# An antibody Fv against a YdhG-like protein

A tryptophan on a loop marks this site on a YdhG-like domain-containing protein from Bacteroidota. The site also takes in strands bearing aromatic and aliphatic side chains, and a loop rich in basic residues.

Target sequence: MEALENYYLNKTEPNQSCLLALRSIILNQDKDINETQKWGMPCFCYKKKIFCYLWTNKKTNEPYILMVEGKLLDFPELEEGDRKKMKVLKVNPNQDLPIKTIETILQKALEFYRI

Starting Fv: VH: EVQLVQSGAEVKKPGESLKISCKGSGYSFSDYAIGWVRQMPGKGLEWMGIIYLSESLIRYSPSFQGQVTISADKSITTAYLQWSSLKASDTAMYYCARFPMLLLGGDLHWGQGTLVTVSS VL: DIVMTQTPLSSPVTLGQPASISCRSSQSLLYGNGNNGLYWLQQRPGQPPRLLIYEASNRASGVPDRFSGSGAGTDFTLKISRVEAEDVGVYYCMQDLQGYVTFGGGTKVEIK

Predicted starting complex, target first:
């Protein structure tokens, strides 16, 4: 877990504080969500299944949540980009987090995992 | 069916440039990472680097950083490995592989390999 | 960086007998969800590698049940319960926990 904590600690503000807040929001959505890493980056699983990733944009360093089952989600806040399966929820680190929107999307996604 | 088809064998001289290709089909190209692996004659596998277009991720093994360039063209679902100036020590088999980088599971597919021979 | 050490280097085996291959990592490969970022590859003579075992213990599609993986953390084992002629080749362990992959040095399985 040293590499995982280094991921967060190596970010500059306001991105670091935003990432830590998002980490807490994701973990609080269900008691069966756990944090691990894959390829040196934060990975959140529902039980043993990958649920989402918490990354930063390469050019802007702004946080985003990468929803693994994004294809099953229909929210205007989610961006598909070039992806066919996953979708991105961008988060502006310079503004108050839209917590209710984030939680609504996360909870909808969890329905597909609880089956 | 997932397929990775690599370009044909190459015979080159030291100092020449080279770009070899790996064309993916049967899957959503941008959703998966393509990695490159070197195998020198009679030797084991060596990781070279990876590209994952949808997340703008290109990473190199420390041993290969600055030695090769990894790139891709999503419009033709093709990844590339490129040398600006080949050395005799670049003689090897080069594999591309599709890694389940951001997905759990055992879906790791390999190309057939490209033999690169660099000699005078 | 994570160093992967395989033993033995060579494993000559009588047909129908078991083979056991060890892989040790310099750091724990354990994910927070209890899975391990450890994979086993088989490379038959003249062929590209193929995946046998993912996440330490799960057989990939089409892999016979005579192949099994076990272990956690830093110590992992690939077992072939009854070696067949088609099992000749080199076996590699591989980790994906770091920002790049590392391979073990390989273990050659051959029929004696």
């Amino acid at each position: 877990m040293e590499a995982l904590e280094n991921y967060y600690l190596n970010k500059t503000e306001p991105n670091q504080s935003c990432l830590l807040a998002l980490r807490s929001i994701i973990l609080n959505q269900d008691k069966d969500i756990n944090e691990t890493q894959k390829w040196g980056m934060p990975c959140f699983c529902y039980k043993k299944k990958i649920f989402c990733y918490l990354w930063t944009n390469k050019k802007t360093n702004e946080p985003y949540i990468l929803m693994v089952e994004g294809k099953l989600l229909d929210f205007p806040e989610l961006e598909e980009g070039d992806r066919k399966k996953m979708k991105v929820l961008k988060v502006n680190p310079n503004q108050d987090l839209p917590i209710k929107t984030i939680e609504t999307i996360l909870q909808k996604a969890l329905e597909f995992y609880r089956i | 069916e997932v397929q990775l088809v690599q370009s044909g064998a190459e015979v080159k001289k030291p100092g020449e440039s080279l770009k070899i290709s790996c064309k993916g089909s049967g899957y959503s190209f941008s959703d998966y990472a393509i990695g490159w692996v070197r195998q020198m004659p009679g030797k084991g596998l060596e990781w070279m680097g990876i590209i994952y277009l949808s997340e703008s991720l290109i990473r190199y093994s420390p041993s290969f950083q600055g030695q090769v360039t990894i790139s891709a063209d999503k419009s033709i679902t093709t990844a590339y490995l490129q040398w600006s100036s080949l050395k005799a020590s670049d003689t090897a088999m080069y594999y591309c592989a599709r890694f389940p980088m951001l997905l759990l599971g055992g879906d790791l597919h390999w190309g057939q390999g490209t033999l690169v021979t660099v000699s005078s | 960086d994570i160093v992967m050490t395989q033993t033995p280097l060579s494993s000559p085996v009588t047909l129908g007998q078991p083979a056991s291959i060890s892989c040790r990592s310099s750091q724990s490969l354990l994910y927070g969800n209890g899975n391990n970022g450890l994979y086993w590859l088989q490379q038959r003579p003249g062929q590209p590698p193929r995946l046998l075992i993912y996440e330490a213990s799960n057989r990939a599609s089409g892999v016979p049940d005579r192949f099994s993986g076990s272990g956690a953390g830093t110590d992992f084992t690939l077992k072939i319960s009854r070696v067949e002629a088609e099992d000749v080749g080199v076996y590699y362990c591989m980790q994906d926990l770091q920002g790049y992959v590392t391979f073990g040095g390989g273990t050659k399985v051959e029929i004696k």

Every effect on binding below is a computational judgment of a predicted structure, and nothing was measured. Each mutant was compared with its parent, the best design so far. Numbering is sequential along each chain.

## 1. Heavy-chain S30R/D31G

In CDR-H1, Ser30 rested against target Asp82, while Asp31 hydrogen-bonded to the backbone of target Lys84 and Lys85. The mutant ranked worse and could not be placed reliably. Lost hydrogen bonds or added positive charge beside a basic loop could have been responsible.

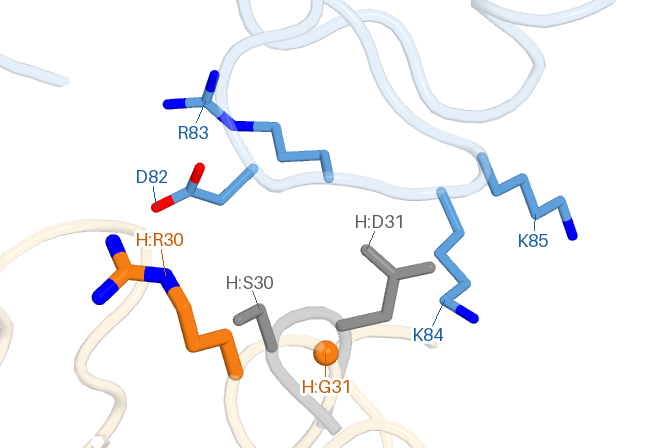
Heavy-chain S30R/D31G beside target Asp82 to Lys85, with old side chains gray, new ones orange and target residues blue. Each close-up shows one of several predicted models, with close polar atoms joined by dashes; the description keeps to bonds found in a majority of the models.

## 2. Light-chain Y100F

Tyr100 in CDR-L3 only grazed target Trp39. Removing its hydroxyl was expected to reduce affinity. No dependable pose emerged, and so faint a contact did not explain the loss.

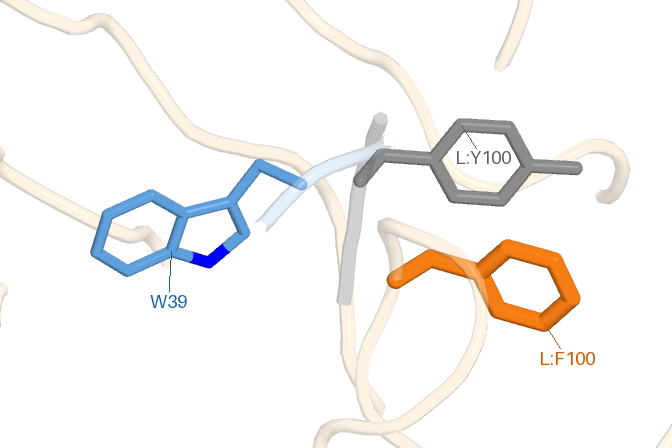
Light-chain Y100F with target Trp39.

## 3. Light-chain N33D

Asn33 in CDR-L1 lay against target Cys45 and made a backbone hydrogen bond with target Asn34. With aspartate, the modelled interface deteriorated, leaving the pose uncertain. A negative charge may have been poorly accommodated against these strands.

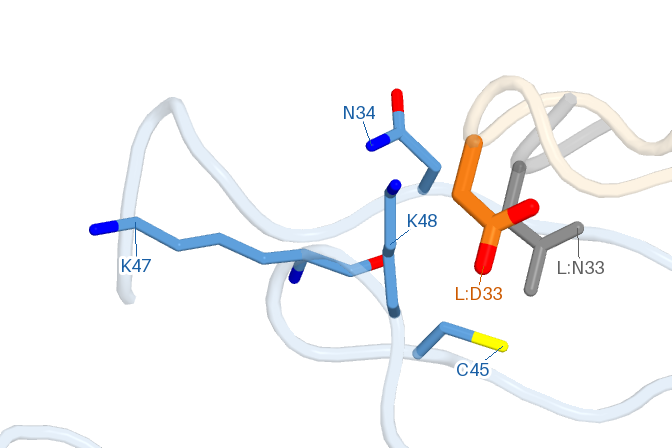
Light-chain N33D with target Asn34, Cys45, Lys47 and Lys48.

## 4. Heavy-chain D31W/L103W

Heavy-chain Asp31 held the backbone of target Lys84 and Lys85, while Leu103 in CDR-H3 brushed target Lys38, Ile50, Val68 and Lys85. This pair ranked far worse and gave no trustworthy pose. Either tryptophan may have been too bulky, and the first also removed a hydrogen-bonding carboxylate.

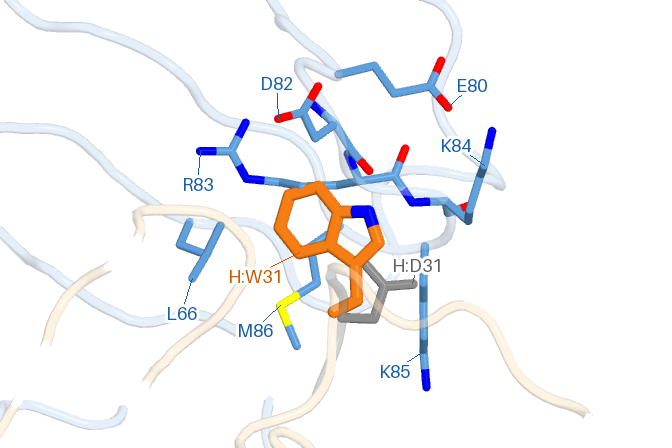
Heavy-chain D31W, laid onto the parent's pose, with target Leu66 and Asp82 to Met86.

## 5. Heavy-chain Y52F/light-chain G99N

Tyr52 in CDR-H2 leaned on target Trp55, and Gly99 in CDR-L3 skimmed target Trp39 and Gly40. The modelled interface improved, and this mutant became the parent.

Heavy-chain Phe52 had no consistent contact, and light-chain Asn99 remained peripheral. However, heavy-chain Asp31 gained a hydrogen bond to the target Met86 backbone, and heavy-chain Met101 reached target Tyr53. The benefit may have been indirect, and neither change could be credited alone.

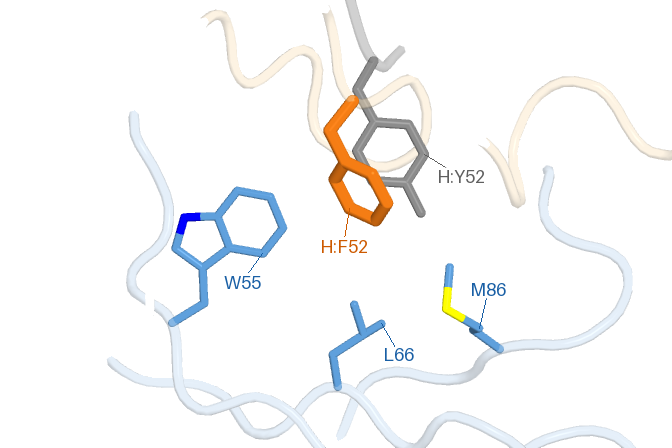
Heavy-chain Y52F with target Trp55, Leu66 and Met86.

## 6. Heavy-chain D31E/light-chain Y100K

Heavy-chain Asp31 now bonded to the target backbone from Lys84 to Met86, whereas light-chain Tyr100 had no stable partner. Together the changes were expected to enhance affinity, and both were kept.

Heavy-chain Glu31 preserved those bonds and also touched target Arg83, while light-chain Lys100 brushed target Lys38 and Trp39. Salt bridges to target Asp82 and Lys38 were lost. The longer acid may have suited the basic loop, though its effect was not isolated.

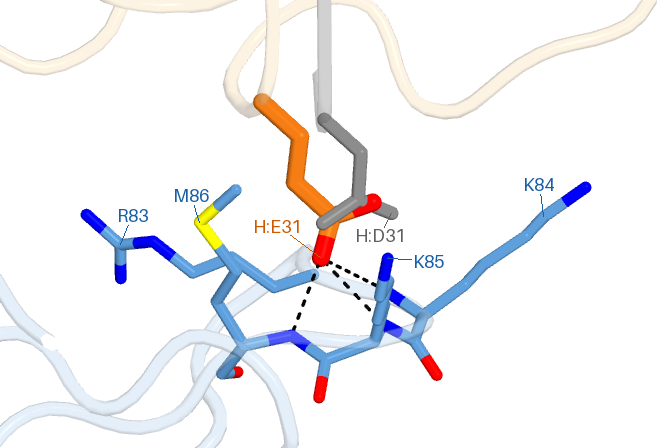
Heavy-chain D31E with target Arg83 to Met86.

## 7. Heavy-chain F99M

Phe99 in CDR-H3 made no persistent target contact in this parent. Methionine ranked worse and was dropped. It found no partner either, and CDR-H1 lost hydrogen bonds to target Asp82 and Lys84, suggesting an indirect cost.

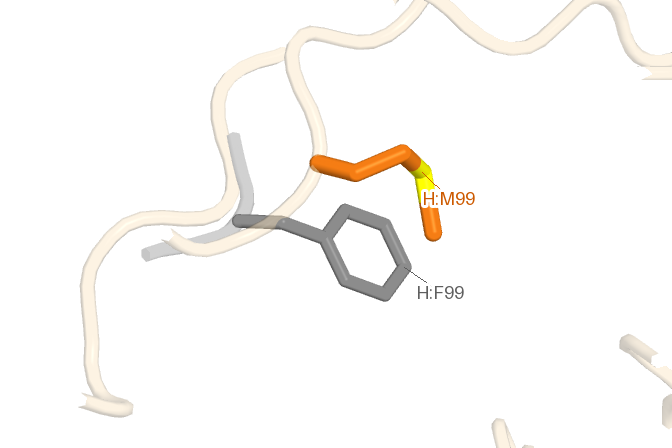
Heavy-chain F99M, with no target residue near enough to draw.

## 8. Heavy-chain M101W

Met101 in CDR-H3 nestled against target Tyr53 and Trp55. The modelled interface deteriorated sharply. The tryptophan touched target Tyr53, Leu66 and Met86 and made a backbone hydrogen bond with target Trp39, but both it and heavy-chain Leu102 lost target Trp55. The rigid ring probably disturbed how the loop sat.

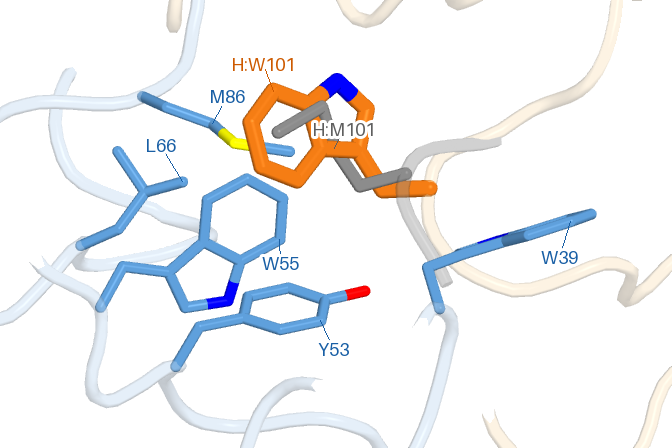
Heavy-chain M101W with target Trp39, Tyr53, Trp55, Leu66 and Met86.

## 9. Heavy-chain S28Y/light-chain K100Y

Ser28 in CDR-H1 touched target Lys84 and hydrogen-bonded to the target Asp82 backbone. Light-chain Lys100 grazed target Lys38 and Trp39. The combination was expected to reduce affinity.

Heavy-chain Tyr28 kept the packing without the hydrogen bond, and light-chain Tyr100 made no lasting contact. Either that missing bond or the reversal of the earlier lysine change could have mattered.

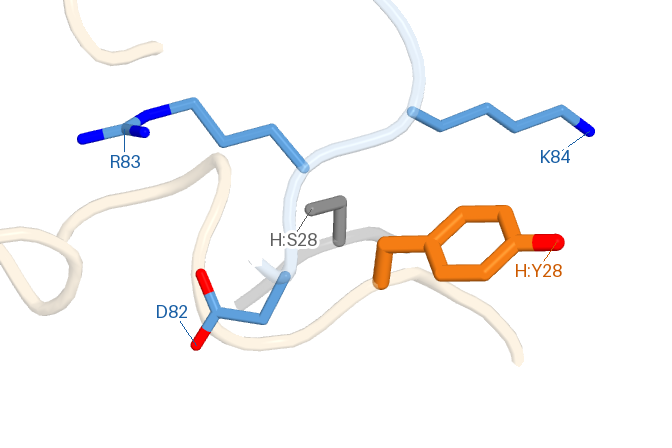
Heavy-chain S28Y with target Asp82, Arg83 and Lys84.

## 10. Heavy-chain M101E

The parent still had heavy-chain Met101 against target Tyr53 and Trp55. Glutamate ranked far worse. It made only glancing contacts, and heavy-chain Leu102 lost target Tyr53. This largely nonpolar patch probably could not compensate for stripping water from a carboxylate.

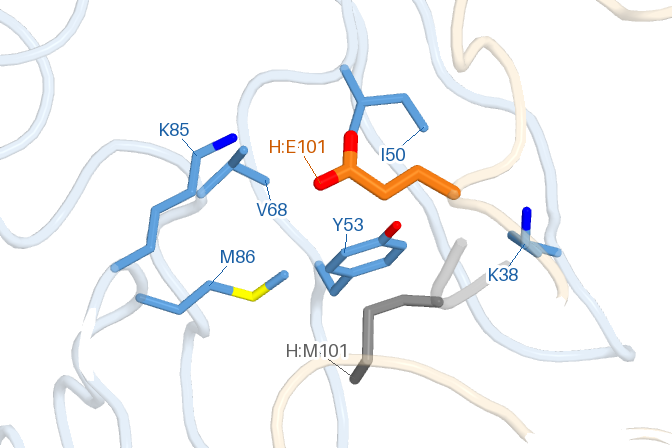
Heavy-chain M101E, with the parent laid onto the new pose, near target Lys38, Ile50, Tyr53 and Met86.

## 11. Heavy-chain L102F

Leu102 in CDR-H3 sat among target Lys38, Trp39, Met41, Tyr53 and Trp55. Predicted affinity fell with phenylalanine. The ring traded target Trp39 and Met41 for Cys43 and Ile50, suggesting that shape mattered as well as hydrophobicity.

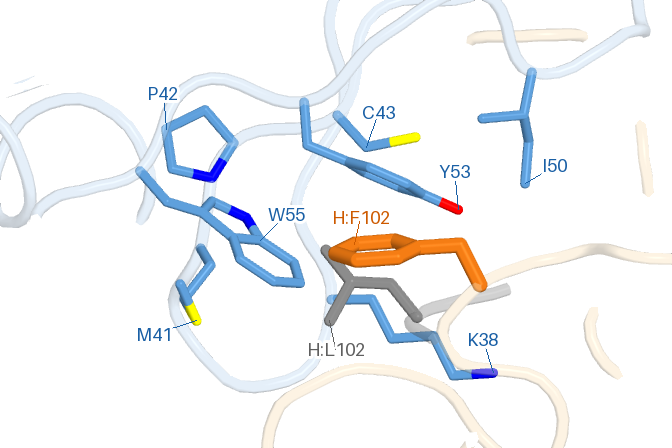
Heavy-chain L102F with target Lys38, Cys43, Ile50, Tyr53 and Trp55.

## 12. Light-chain N99I

In this parent, light-chain Asn99 met target Trp39 and hydrogen-bonded to the target Gly40 backbone. Isoleucine ranked better and was carried forward.

It only skimmed those residues, so local contacts did not explain the gain. The Fv may have settled differently: heavy-chain Phe52 reached target Trp55 and heavy-chain Glu55 formed a salt bridge with target Arg83, although CDR-H1 lost bonds to target Asp82.

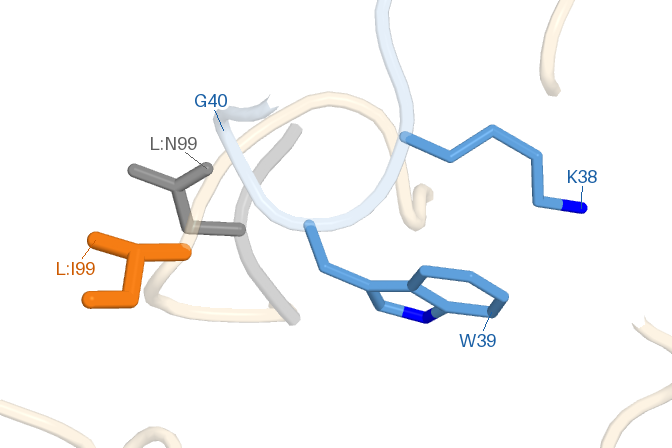
Light-chain N99I with target Lys38, Trp39 and Gly40.

## 13. Heavy-chain E55V

Glu55 in CDR-H2 lay along target Trp55, Tyr64 and Leu66, with a hydrogen bond to that tyrosine and a salt bridge to target Arg83. Valine was expected to reduce affinity. It retained the packing but neither polar interaction, which pointed to the carboxylate as the valuable part.

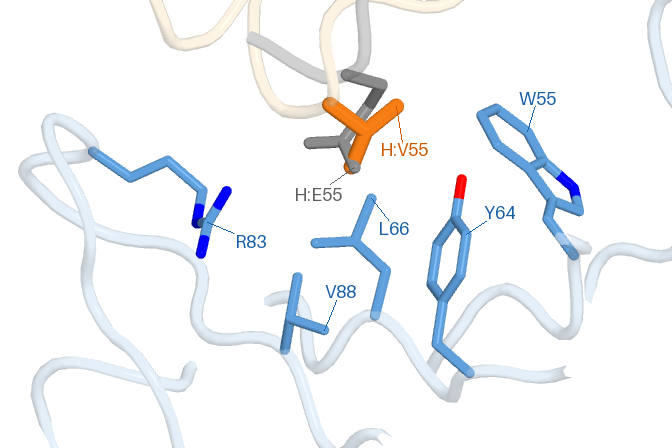
Heavy-chain E55V with target Trp55, Tyr64, Leu66 and Arg83.

## 14. Heavy-chain F99M

With light-chain Ile99 in the parent, heavy-chain Phe99 now rested on target Trp39. The modelled interface improved with methionine, and the change was kept.

Heavy-chain Met99 maintained that contact, while CDR-H1 gained packing on target Asp82, Arg83 and Lys84. Since the same change had ranked worse in mutant 7, its value apparently depended on the surrounding residues.

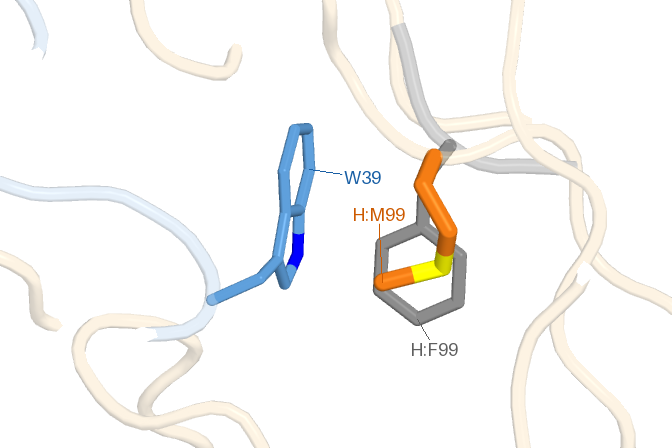
Heavy-chain F99M with target Trp39.

## 15. Light-chain Y31H/G34E

In CDR-L1, Tyr31 touched target Thr36 and Gly34 lay just within reach of target Lys48. The mutant ranked worse, so the parent stood.

Light-chain His31 added a hydrogen bond to target Thr36, and light-chain Glu34 pressed against target Lys48. Losses between CDR-H2 and target Asp82 and Trp55 may have outweighed these gains.

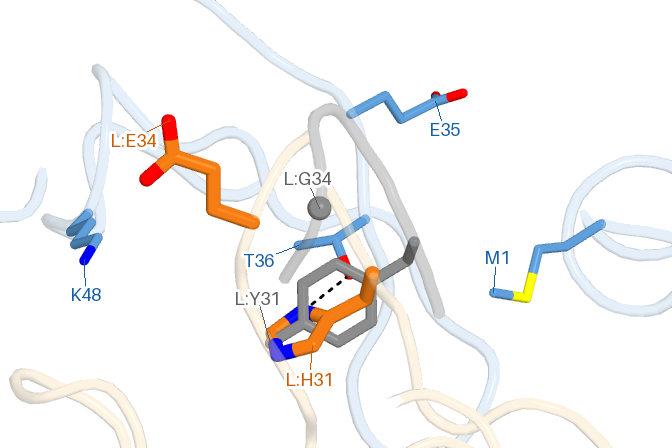
Light-chain Y31H/G34E with target Glu35, Thr36 and Lys48.

## What this target wants

Mutant 14 was the best design and ranked far better than the start, with a confidently predicted interface. It carried heavy-chain D31E/Y52F/F99M and light-chain G99I/Y100K.

Final Fv: VH: EVQLVQSGAEVKKPGESLKISCKGSGYSFSEYAIGWVRQMPGKGLEWMGIIFLSESLIRYSPSFQGQVTISADKSITTAYLQWSSLKASDTAMYYCARMPMLLLGGDLHWGQGTLVTVSS VL: DIVMTQTPLSSPVTLGQPASISCRSSQSLLYGNGNNGLYWLQQRPGQPPRLLIYEASNRASGVPDRFSGSGAGTDFTLKISRVEAEDVGVYYCMQDLQIKVTFGGGTKVEIK

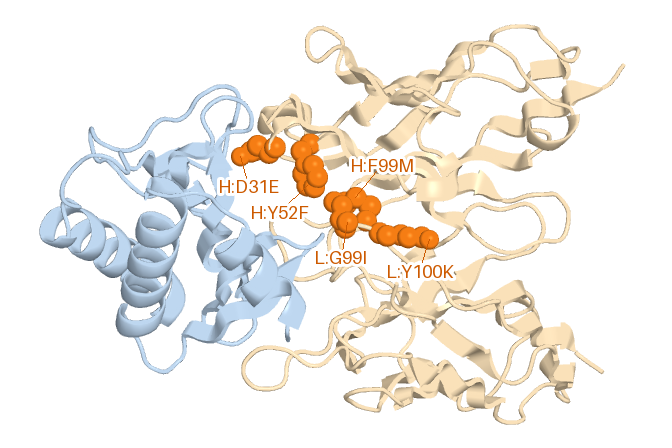
The final complex, with the target pale blue, the binder pale orange and side chains that differ from the start as orange spheres.

The predictions favor a nonpolar surround for target Trp39, supplied by heavy-chain Ile50, Phe52, Met99 and Met101 and light-chain Ile99. Along the target's hydrophobic strands, they prefer flexible methionine at heavy-chain 101 and leucine at 102.

They also favor acids facing the target's basic residues. Heavy-chain Glu31 hydrogen-bonded to the backbone of target Lys85 and Met86, heavy-chain Glu55 engaged target Tyr64 and Arg83, and light-chain Asp96, which was never varied, paired with target Lys38.

The clearest changes to avoid are tryptophan or glutamate at heavy-chain 101. The models also disfavor phenylalanine at heavy-chain 102, valine at heavy-chain 55, aspartate at light-chain 33 and phenylalanine at light-chain 100. Removing the acid at heavy-chain 31 looks costly too, although that evidence came only from paired changes.